Researcher: A tryptophan on a target helix sits amid the site, with aliphatic side chains and two arginines nearby. The target is an N-acetyltransferase domain-containing protein from Eubacteriales: MSPLRFFTAEDPDMVWVRAIRRQVFVQDLGVPEQQEFDAADLPGADTVYALLAAEGCPLGTGRLQGAAENYKIGRIAFLPAARGQGSGRRLVTALVRRAAEQGAHRVPVDARLEAVGFYEKLGFVPCGQPFVQRGMRHLPMELTGAALRRLLGENDHDEEEK

The starting design is an 88-residue minibinder: GNEELLEEFNRLYKEKGLKPMKEEDRKEFIEILREIYEEDPDLFFDVVRFFIEKLKNAKTEEEKEQIKEFVKIIREELKKLLERKRRQ

This is the structural model for those sequences.
């Protein structure tokens, strides 16, 4: 199993994506099952999934919803034992890089309120009013401009941090 | 082989005290995994190795309960995959 894969809803590795989201959102956070999976998860939708693994073991998943320059990050979920050690940063950075490779100059996410601090550390900023979806409070956030380039390492790594 | 890995999963499952998980659920999962092997051997090995590793490292009752829950979830997702394959 590769450490990072991107694929669409027809891929057999969707078993892992669906299972991780069921565990995290449905079981652990109490999202009603019929609300967790939506039209973006149907075959033929313009959704790309990421699966992050370490040493052949799935850790977490996320999705890019949309097409062309209008990708949106969503459904970031990690198994409890896989949380920490920068796995979230690695996954979100990979999703942002994929979106930028497809022409995106702005990458939105609807962040659960408990995750706002995580996204702020990556350079995302609020871009709308809080709302409720799937029984959870969310804050629209976005990554753009210099913060986007910084996350992807275009002016970062050895020049700014060390 | 695939049967040797299933035997190790089964042994670890019992040894780690995931009793009293319903034996019917464990047996059903093993049969589903055999069918997955015929359709997608790579997925079979990924799933079985994942659970073997989780069972080997499980120390707390919370970790064991999480494994039980995830077995049920994965079993249902694999059943859906097999049903889709049969319709094609």
């Amino acid at each position: 199993m590769s450490p990072l894969r991107f694929f669409t809803a027809e891929d057999p590795d969707m078993v892992w994506v669906r299972a991780i989201r069921r565990q995290v959102f449905v079981q652990d956070l109490g999202v009603p099952e019929q609300q967790e999976f939506d039209a973006a998860d149907l075959p033929g939708a313009d959704t790309v999934y990421a699966l992050l693994a370490a040493e052949g073991c799935p850790l977490g998943t996320g999705r890019l919803q949309g097409a062309a320059e209008n990708y949106k990050i969503g459904r970031i979920a990690f198994l409890p034992a896989a949380r920490g050690q920068g796995s979230g940063r690695r996954l979100v950075t990979a999703l942002v890089r994929r979106a930028a490779e497809q022409g995106a100059h702005r990458v939105p996410v609807d962040a659960r309120l408990e995750a706002v601090g995580f996204y702020e550390k990556l350079g995302f900023v609020p871009c709308g009013q809080p709302f409720v979806q799937r029984g959870m409070r969310h804050l629209p956030m976005e990554l753009t401009g210099a913060a986007l380039r910084r996350l992807l390492g275009e002016n970062d790594h050895d020049e700014e941090e060390k | 082989g695939n049967e040797e890995l299933l035997e190790e999963f089964n042994r670890l499952y019992k040894e780690k005290g995931l009793k009293p998980m319903k034996e019917e659920d464990r047996k059903e999962f093993i049969e589903i995994l055999r069918e997955i092997y015929e359709e997608d051997p790579d997925l079979f090995f990924d799933v079985v190795r994942f659970f073997i590793e989780k069972l080997k490292n499980a120390k707390t009752e919370e970790e064991k309960e999480q494994i039980k829950e995830f077995v049920k979830i994965i079993r249902e997702e694999l059943k859906k995959l097999l049903e889709r394959k049969r319709r094609q």

How do they meet?

Modeller: All structures and binding effects here are computed, and none is measured. The binder's third helix lays Val47 and Phe50 against that tryptophan, Trp16. Its fourth helix runs along the target from Val15 to Gln23. Each round mutates the incumbent, meaning the best design so far.

Researcher: Round one puts phenylalanine in place of the binder's Ile73 and glutamate in place of Lys80. What happens?

Modeller: The pair is expected to enhance affinity, and both mutations are carried forward. On the fourth helix, Phe73 keeps isoleucine's contacts with target Ala19, Arg22 and Gln23 and reaches Gln27, which binder Glu69 now also touches. Glu80 has no steady partner, but the swap removes a positive charge near target Arg22. Broader packing, less repulsion or both could be responsible.

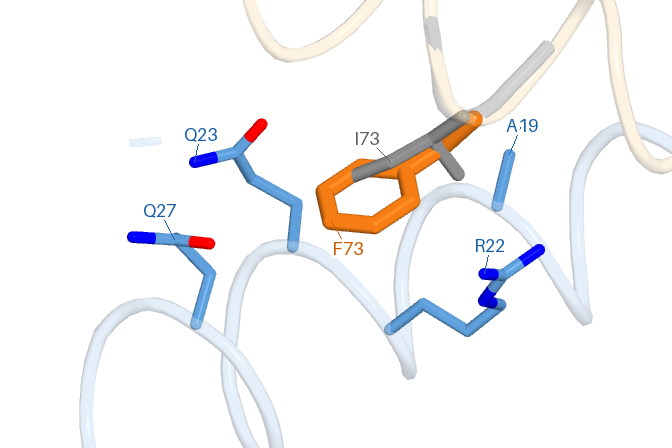
Phenylalanine (orange) in place of Ile73 (gray), with target Ala19, Arg22, Gln23 and Gln27 in blue. In every panel, a dashed line is a polar contact in that particular model; the discussion ignores those that don't recur across predictions.

Researcher: What about phenylalanine in place of Lys68?

Modeller: Computed binding goes up, making this the incumbent. Neither side chain at this fourth-helix position steadily touches the target. The backbone of binder Phe70 gains a hydrogen bond to target Gln23, so the effect may be indirect, but the contacts do not show how.

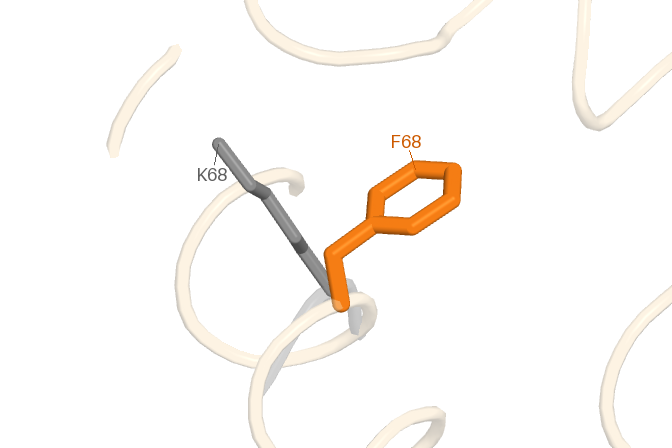
Phenylalanine in place of Lys68, with no target residue close enough to draw.

Researcher: And tyrosine in place of Asp46?

Modeller: The modelled interaction gets much weaker, so Asp46 stays. This third-helix aspartate touches target Met1 and lies near the like-charged Asp13. Tyrosine instead hydrogen-bonds to Asp13 and meets Pro12 and Trp16, while binder Ile74 gains target Val15. However, binder Phe50 loses target Leu79, binder Gln66 loses Pro80, and binder Glu69 loses its hydrogen bond to Gln23. The ring may win local contacts by shifting the rest of the interface.

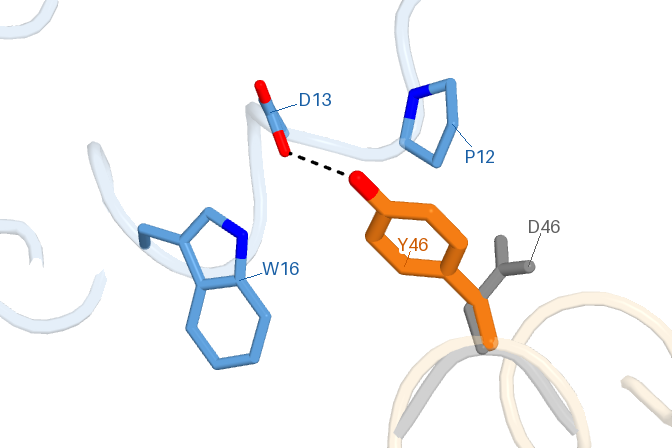
Tyrosine in place of Asp46 near target Pro12, Asp13 and Trp16, with the old binder laid onto the new pose.

Researcher: How does isoleucine in place of Glu77 fare?

Modeller: It underperforms badly in silico and is dropped. From the fourth helix, Glu77 rests against target Val15 and Arg18 and forms salt bridges with Arg18 and Arg22. Isoleucine cannot pair with those charges, which may be why the variant has no reliable placement on the target.

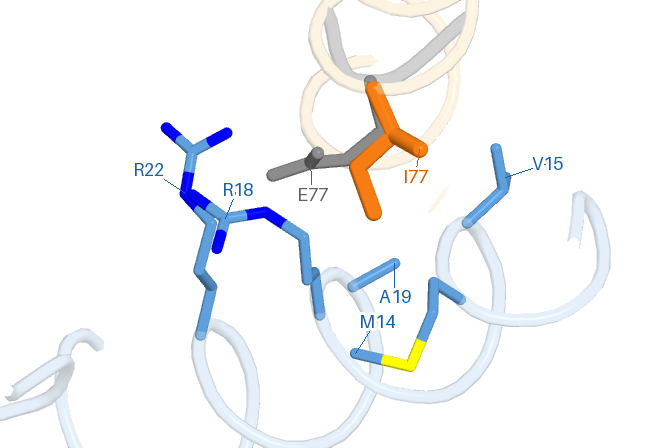
Isoleucine in place of Glu77, overlaid on the earlier pose beside target Val15, Arg18 and Arg22.

Researcher: Round five has isoleucine in place of Phe50.

Modeller: That is expected to reduce affinity sharply, and the incumbent stands. Phe50 covers a hydrophobic patch made of target Trp16, Cys57, Pro58 and Leu79. The variant's position is uncertain, but a shorter, branched side chain probably cannot match the fit of the flat ring.

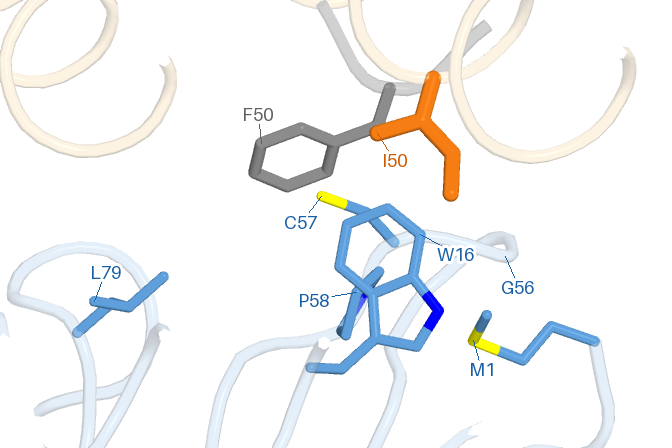
Isoleucine in place of Phe50, with target Trp16, Cys57, Pro58 and Leu79.

Researcher: What does leucine in place of Glu77 do?

Modeller: Computed binding goes down steeply, so glutamate remains. No dependable bound arrangement emerges. Leucine generally suits helices better than isoleucine, so the shared result points toward the lost salt bridges to the target's arginines.

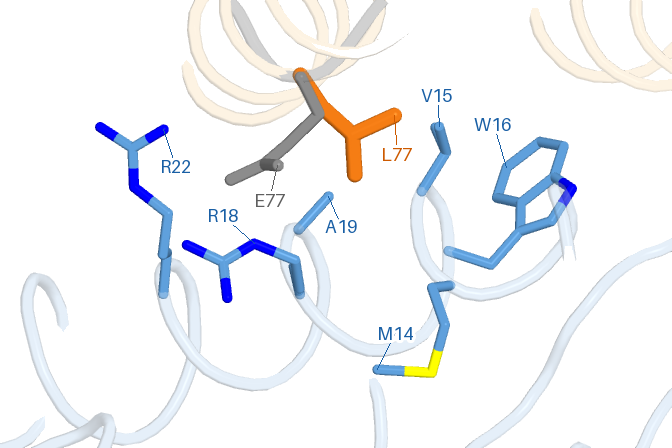
Leucine in place of Glu77, superimposed on the earlier pose near target Val15, Arg18 and Arg22.

Researcher: And alanine in place of Phe70?

Modeller: The modelled interaction becomes far weaker, and the mutation is discarded. Phe70 projects from the fourth helix onto target Trp16, Ala19, Ile20 and Leu79. A methyl group would leave much of that nonpolar surface uncovered, and the variant cannot be placed with confidence.

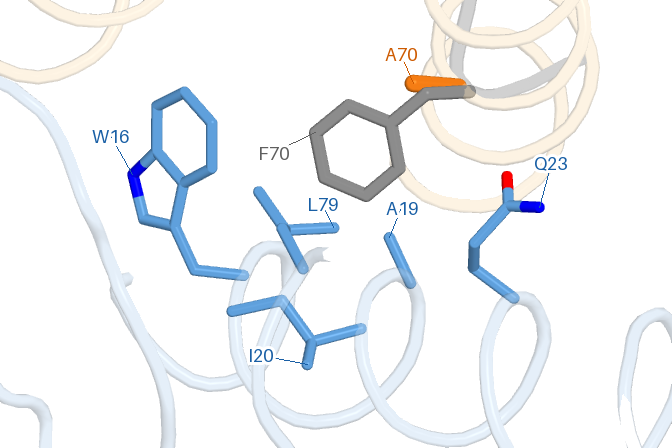
Alanine in place of Phe70, set on the earlier pose with target Trp16, Ala19, Ile20 and Leu79.

Researcher: What about glycine in place of Phe70?

Modeller: It greatly underperforms the incumbent in silico and is not kept. How it would sit is unresolved. Glycine removes all the side-chain packing around target Trp16 and Ile20, and its flexibility may also loosen the binder's helix.

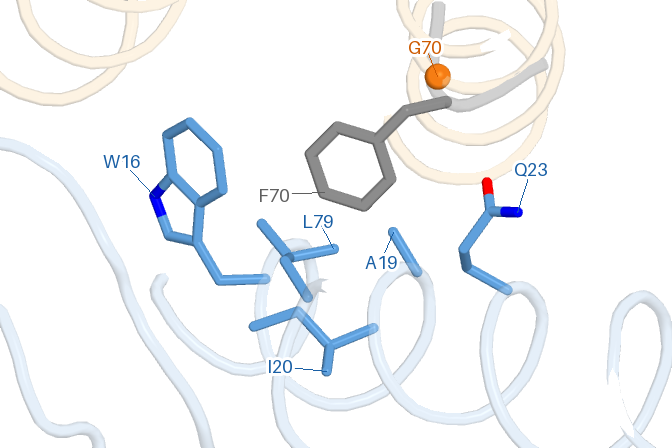
Glycine in place of Phe70, overlaid on the earlier pose with target Trp16, Ala19, Ile20 and Leu79.

Researcher: Round nine combines tyrosine in place of Phe50 with alanine in place of Leu78.

Modeller: Together they are expected to reduce affinity substantially, and neither is retained. The complex has no trustworthy geometry. Tyrosine would bring a hydroxyl to the hydrophobic patch around target Pro58, while alanine would shorten a fourth-helix side chain that touches target Val15. Either or both could be to blame.

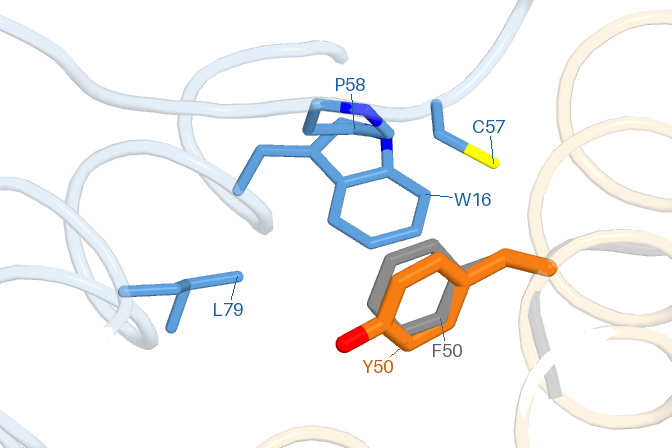
Tyrosine in place of Phe50, laid onto the earlier pose beside target Trp16, Cys57, Pro58 and Leu79.

Researcher: How does tyrosine in place of Phe70 compare?

Modeller: Computed binding falls a long way, leaving the incumbent unchanged. The variant finds no well-defined position, although only a hydroxyl is added. The space among target Trp16, Ala19, Ile20 and Leu79 may offer that group neither room nor a hydrogen-bond partner.

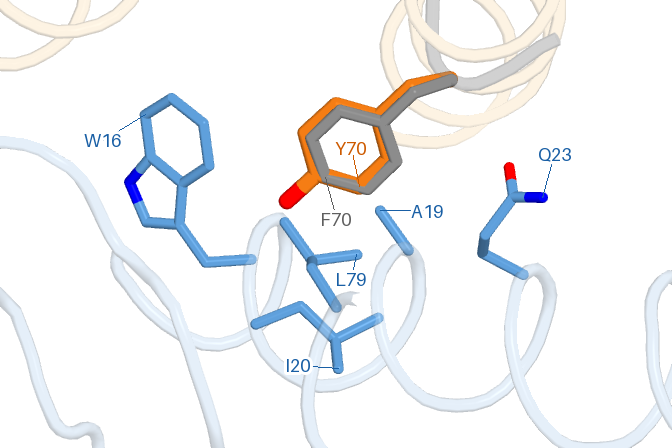
Tyrosine in place of Phe70, with target Trp16, Ala19, Ile20, Gln23 and Leu79.

Researcher: And glutamine in place of Glu69?

Modeller: The modelled interaction gets stronger, and this becomes the incumbent. On the fourth helix, Glu69 hydrogen-bonds to target Gln23 and touches Gln27, but sits near the negative Asp28. Glutamine lies against Gln23 and Gln27 without that hydrogen bond. It is similar in size and neutral, so relief from repulsion plausibly outweighs the lost bond.

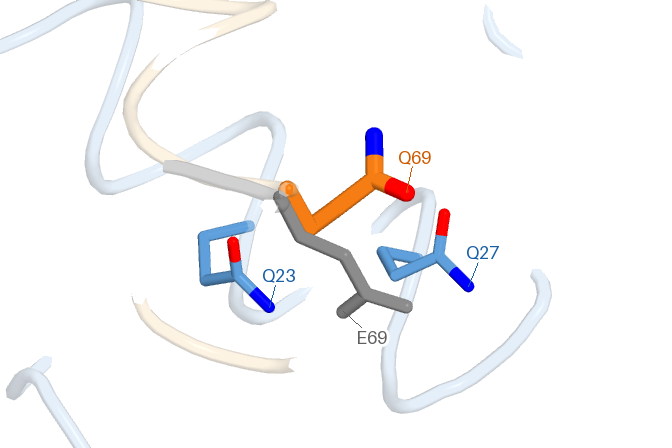
Glutamine in place of Glu69, with target Gln23 and Gln27.

Researcher: What follows from glutamate in place of Phe50?

Modeller: Computed binding goes down heavily, so Phe50 stays. The variant's contacts cannot be read reliably. Burying a carboxylate where the ring meets target Trp16, Cys57, Pro58 and Leu79 would probably cost hydration as well as packing.

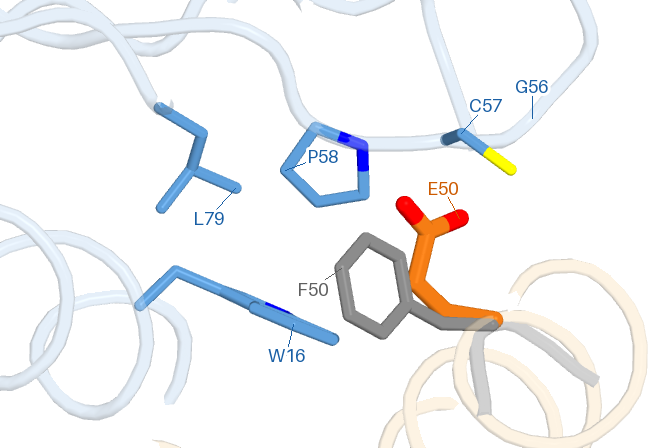
Glutamate in place of Phe50, superimposed on the earlier pose with target Trp16, Cys57, Pro58 and Leu79.

Researcher: Round thirteen puts tryptophan in place of Leu78.

Modeller: In silico it underperforms by a wide margin and is set aside. Leucine touches target Val15, whereas the variant has no convincing bound position. The bulky indole may not fit where the helices meet.

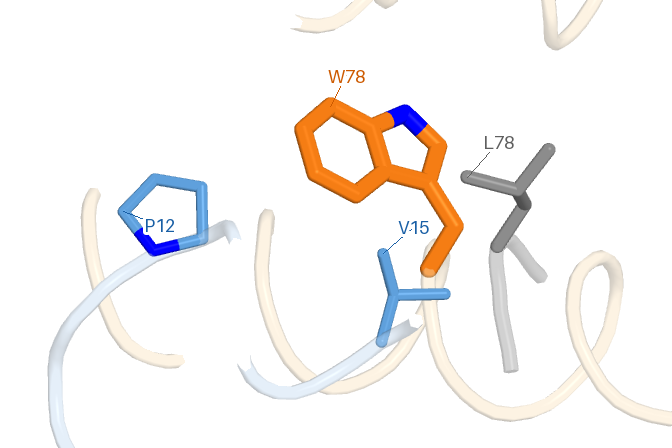
Tryptophan in place of Leu78, with target Pro12 and Val15.

Researcher: What about tryptophan in place of Phe70?

Modeller: This is expected to reduce affinity greatly, and Phe70 is kept. Tryptophan still meets target Trp16, Ala19, Ile20 and Leu79, and both touches and hydrogen-bonds to Gln23. Yet binder Gln69 loses target Gln27 and binder Ile74 loses Ala19, although binder Lys72 also leaves the like-charged target Arg22. The larger ring may nudge the helix away. With alanine, glycine and tyrosine, this suggests a space closely matched to phenylalanine.

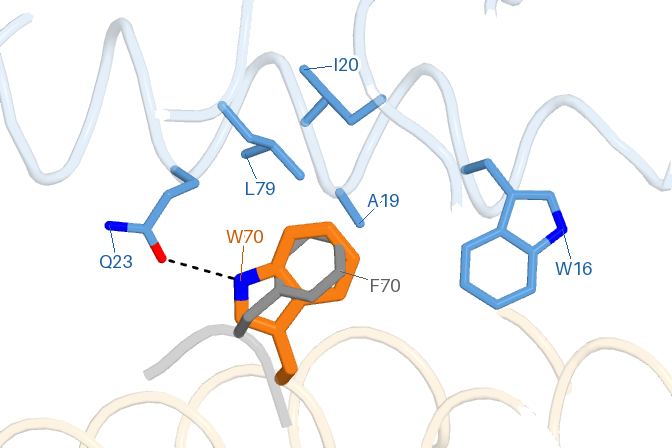
Tryptophan in place of Phe70, with target Trp16, Ala19, Ile20, Gln23 and Leu79.

Researcher: And tyrosine in place of Ile74?

Modeller: The modelled interaction weakens markedly, so the incumbent holds. Ile74, on the fourth helix, nestles against target Val15, Trp16 and Ala19. No clear binding mode is predicted with tyrosine, whose long, polar-tipped ring may crowd that junction.

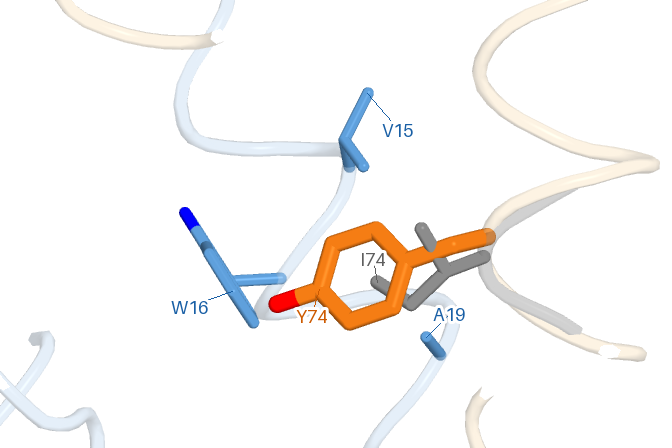
Tyrosine in place of Ile74, set on the earlier pose with target Val15, Trp16 and Ala19.

Researcher: What does leucine in place of Glu77 do now that the binder carries Gln69?

Modeller: Computed binding again goes far down, and Glu77 stays. The placement is once more uncertain, consistent with a continuing need for the salt bridges to target Arg18 and Arg22.

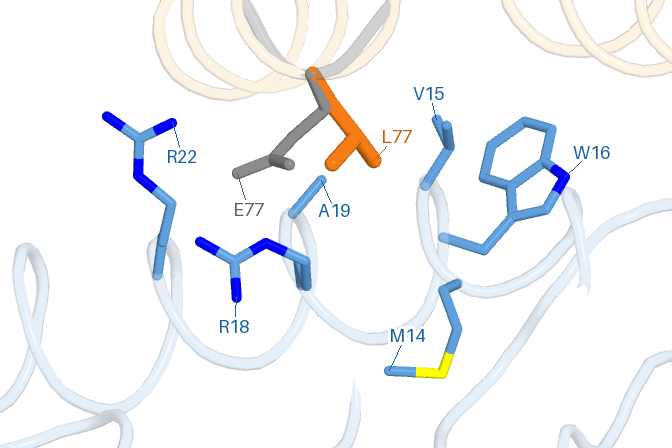
Leucine in place of Glu77, overlaid on the earlier pose beside target Val15, Arg18 and Arg22.

Researcher: Which design is best overall?

Modeller: The one from round eleven, which far outperforms the start in silico and has a confidently predicted interface. It carries Phe68, Gln69, Phe73 and Glu80: GNEELLEEFNRLYKEKGLKPMKEEDRKEFIEILREIYEEDPDLFFDVVRFFIEKLKNAKTEEEKEQIFQFVKFIREELKELLERKRRQ

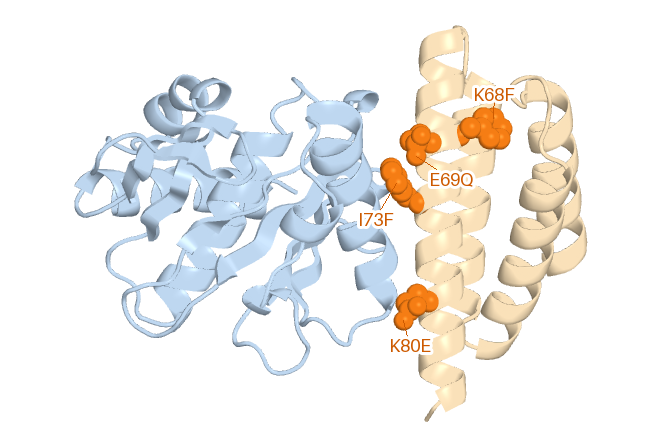
The final complex, with the target pale blue, the binder pale orange and side chains that differ from the start as orange spheres.

Researcher: What does this target want from a binder?

Modeller: The predictions favor phenylalanines at binder positions 50 and 70, against target Trp16 and Leu79. Around them, the binder's aliphatic Val47, Ile74, Leu78 and Leu81 cover target Val15, Trp16 and Ala19. They also favor glutamate at 77, pairing with target Arg18 and Arg22, while binder Glu76 makes another salt bridge to Arg22. Neutral glutamine is preferred to glutamate at 69, near target Asp28. Phe73 and Glu80 are supported only as a pair, and Phe68 helps without a steady contact.

The predictions argue against resizing Phe70 or adding a hydroxyl to it, a branched or charged residue at 50, aliphatic residues at 77, and large rings at 74 or 78. They also disfavor tyrosine at 46, where new local contacts come with losses elsewhere along the interface.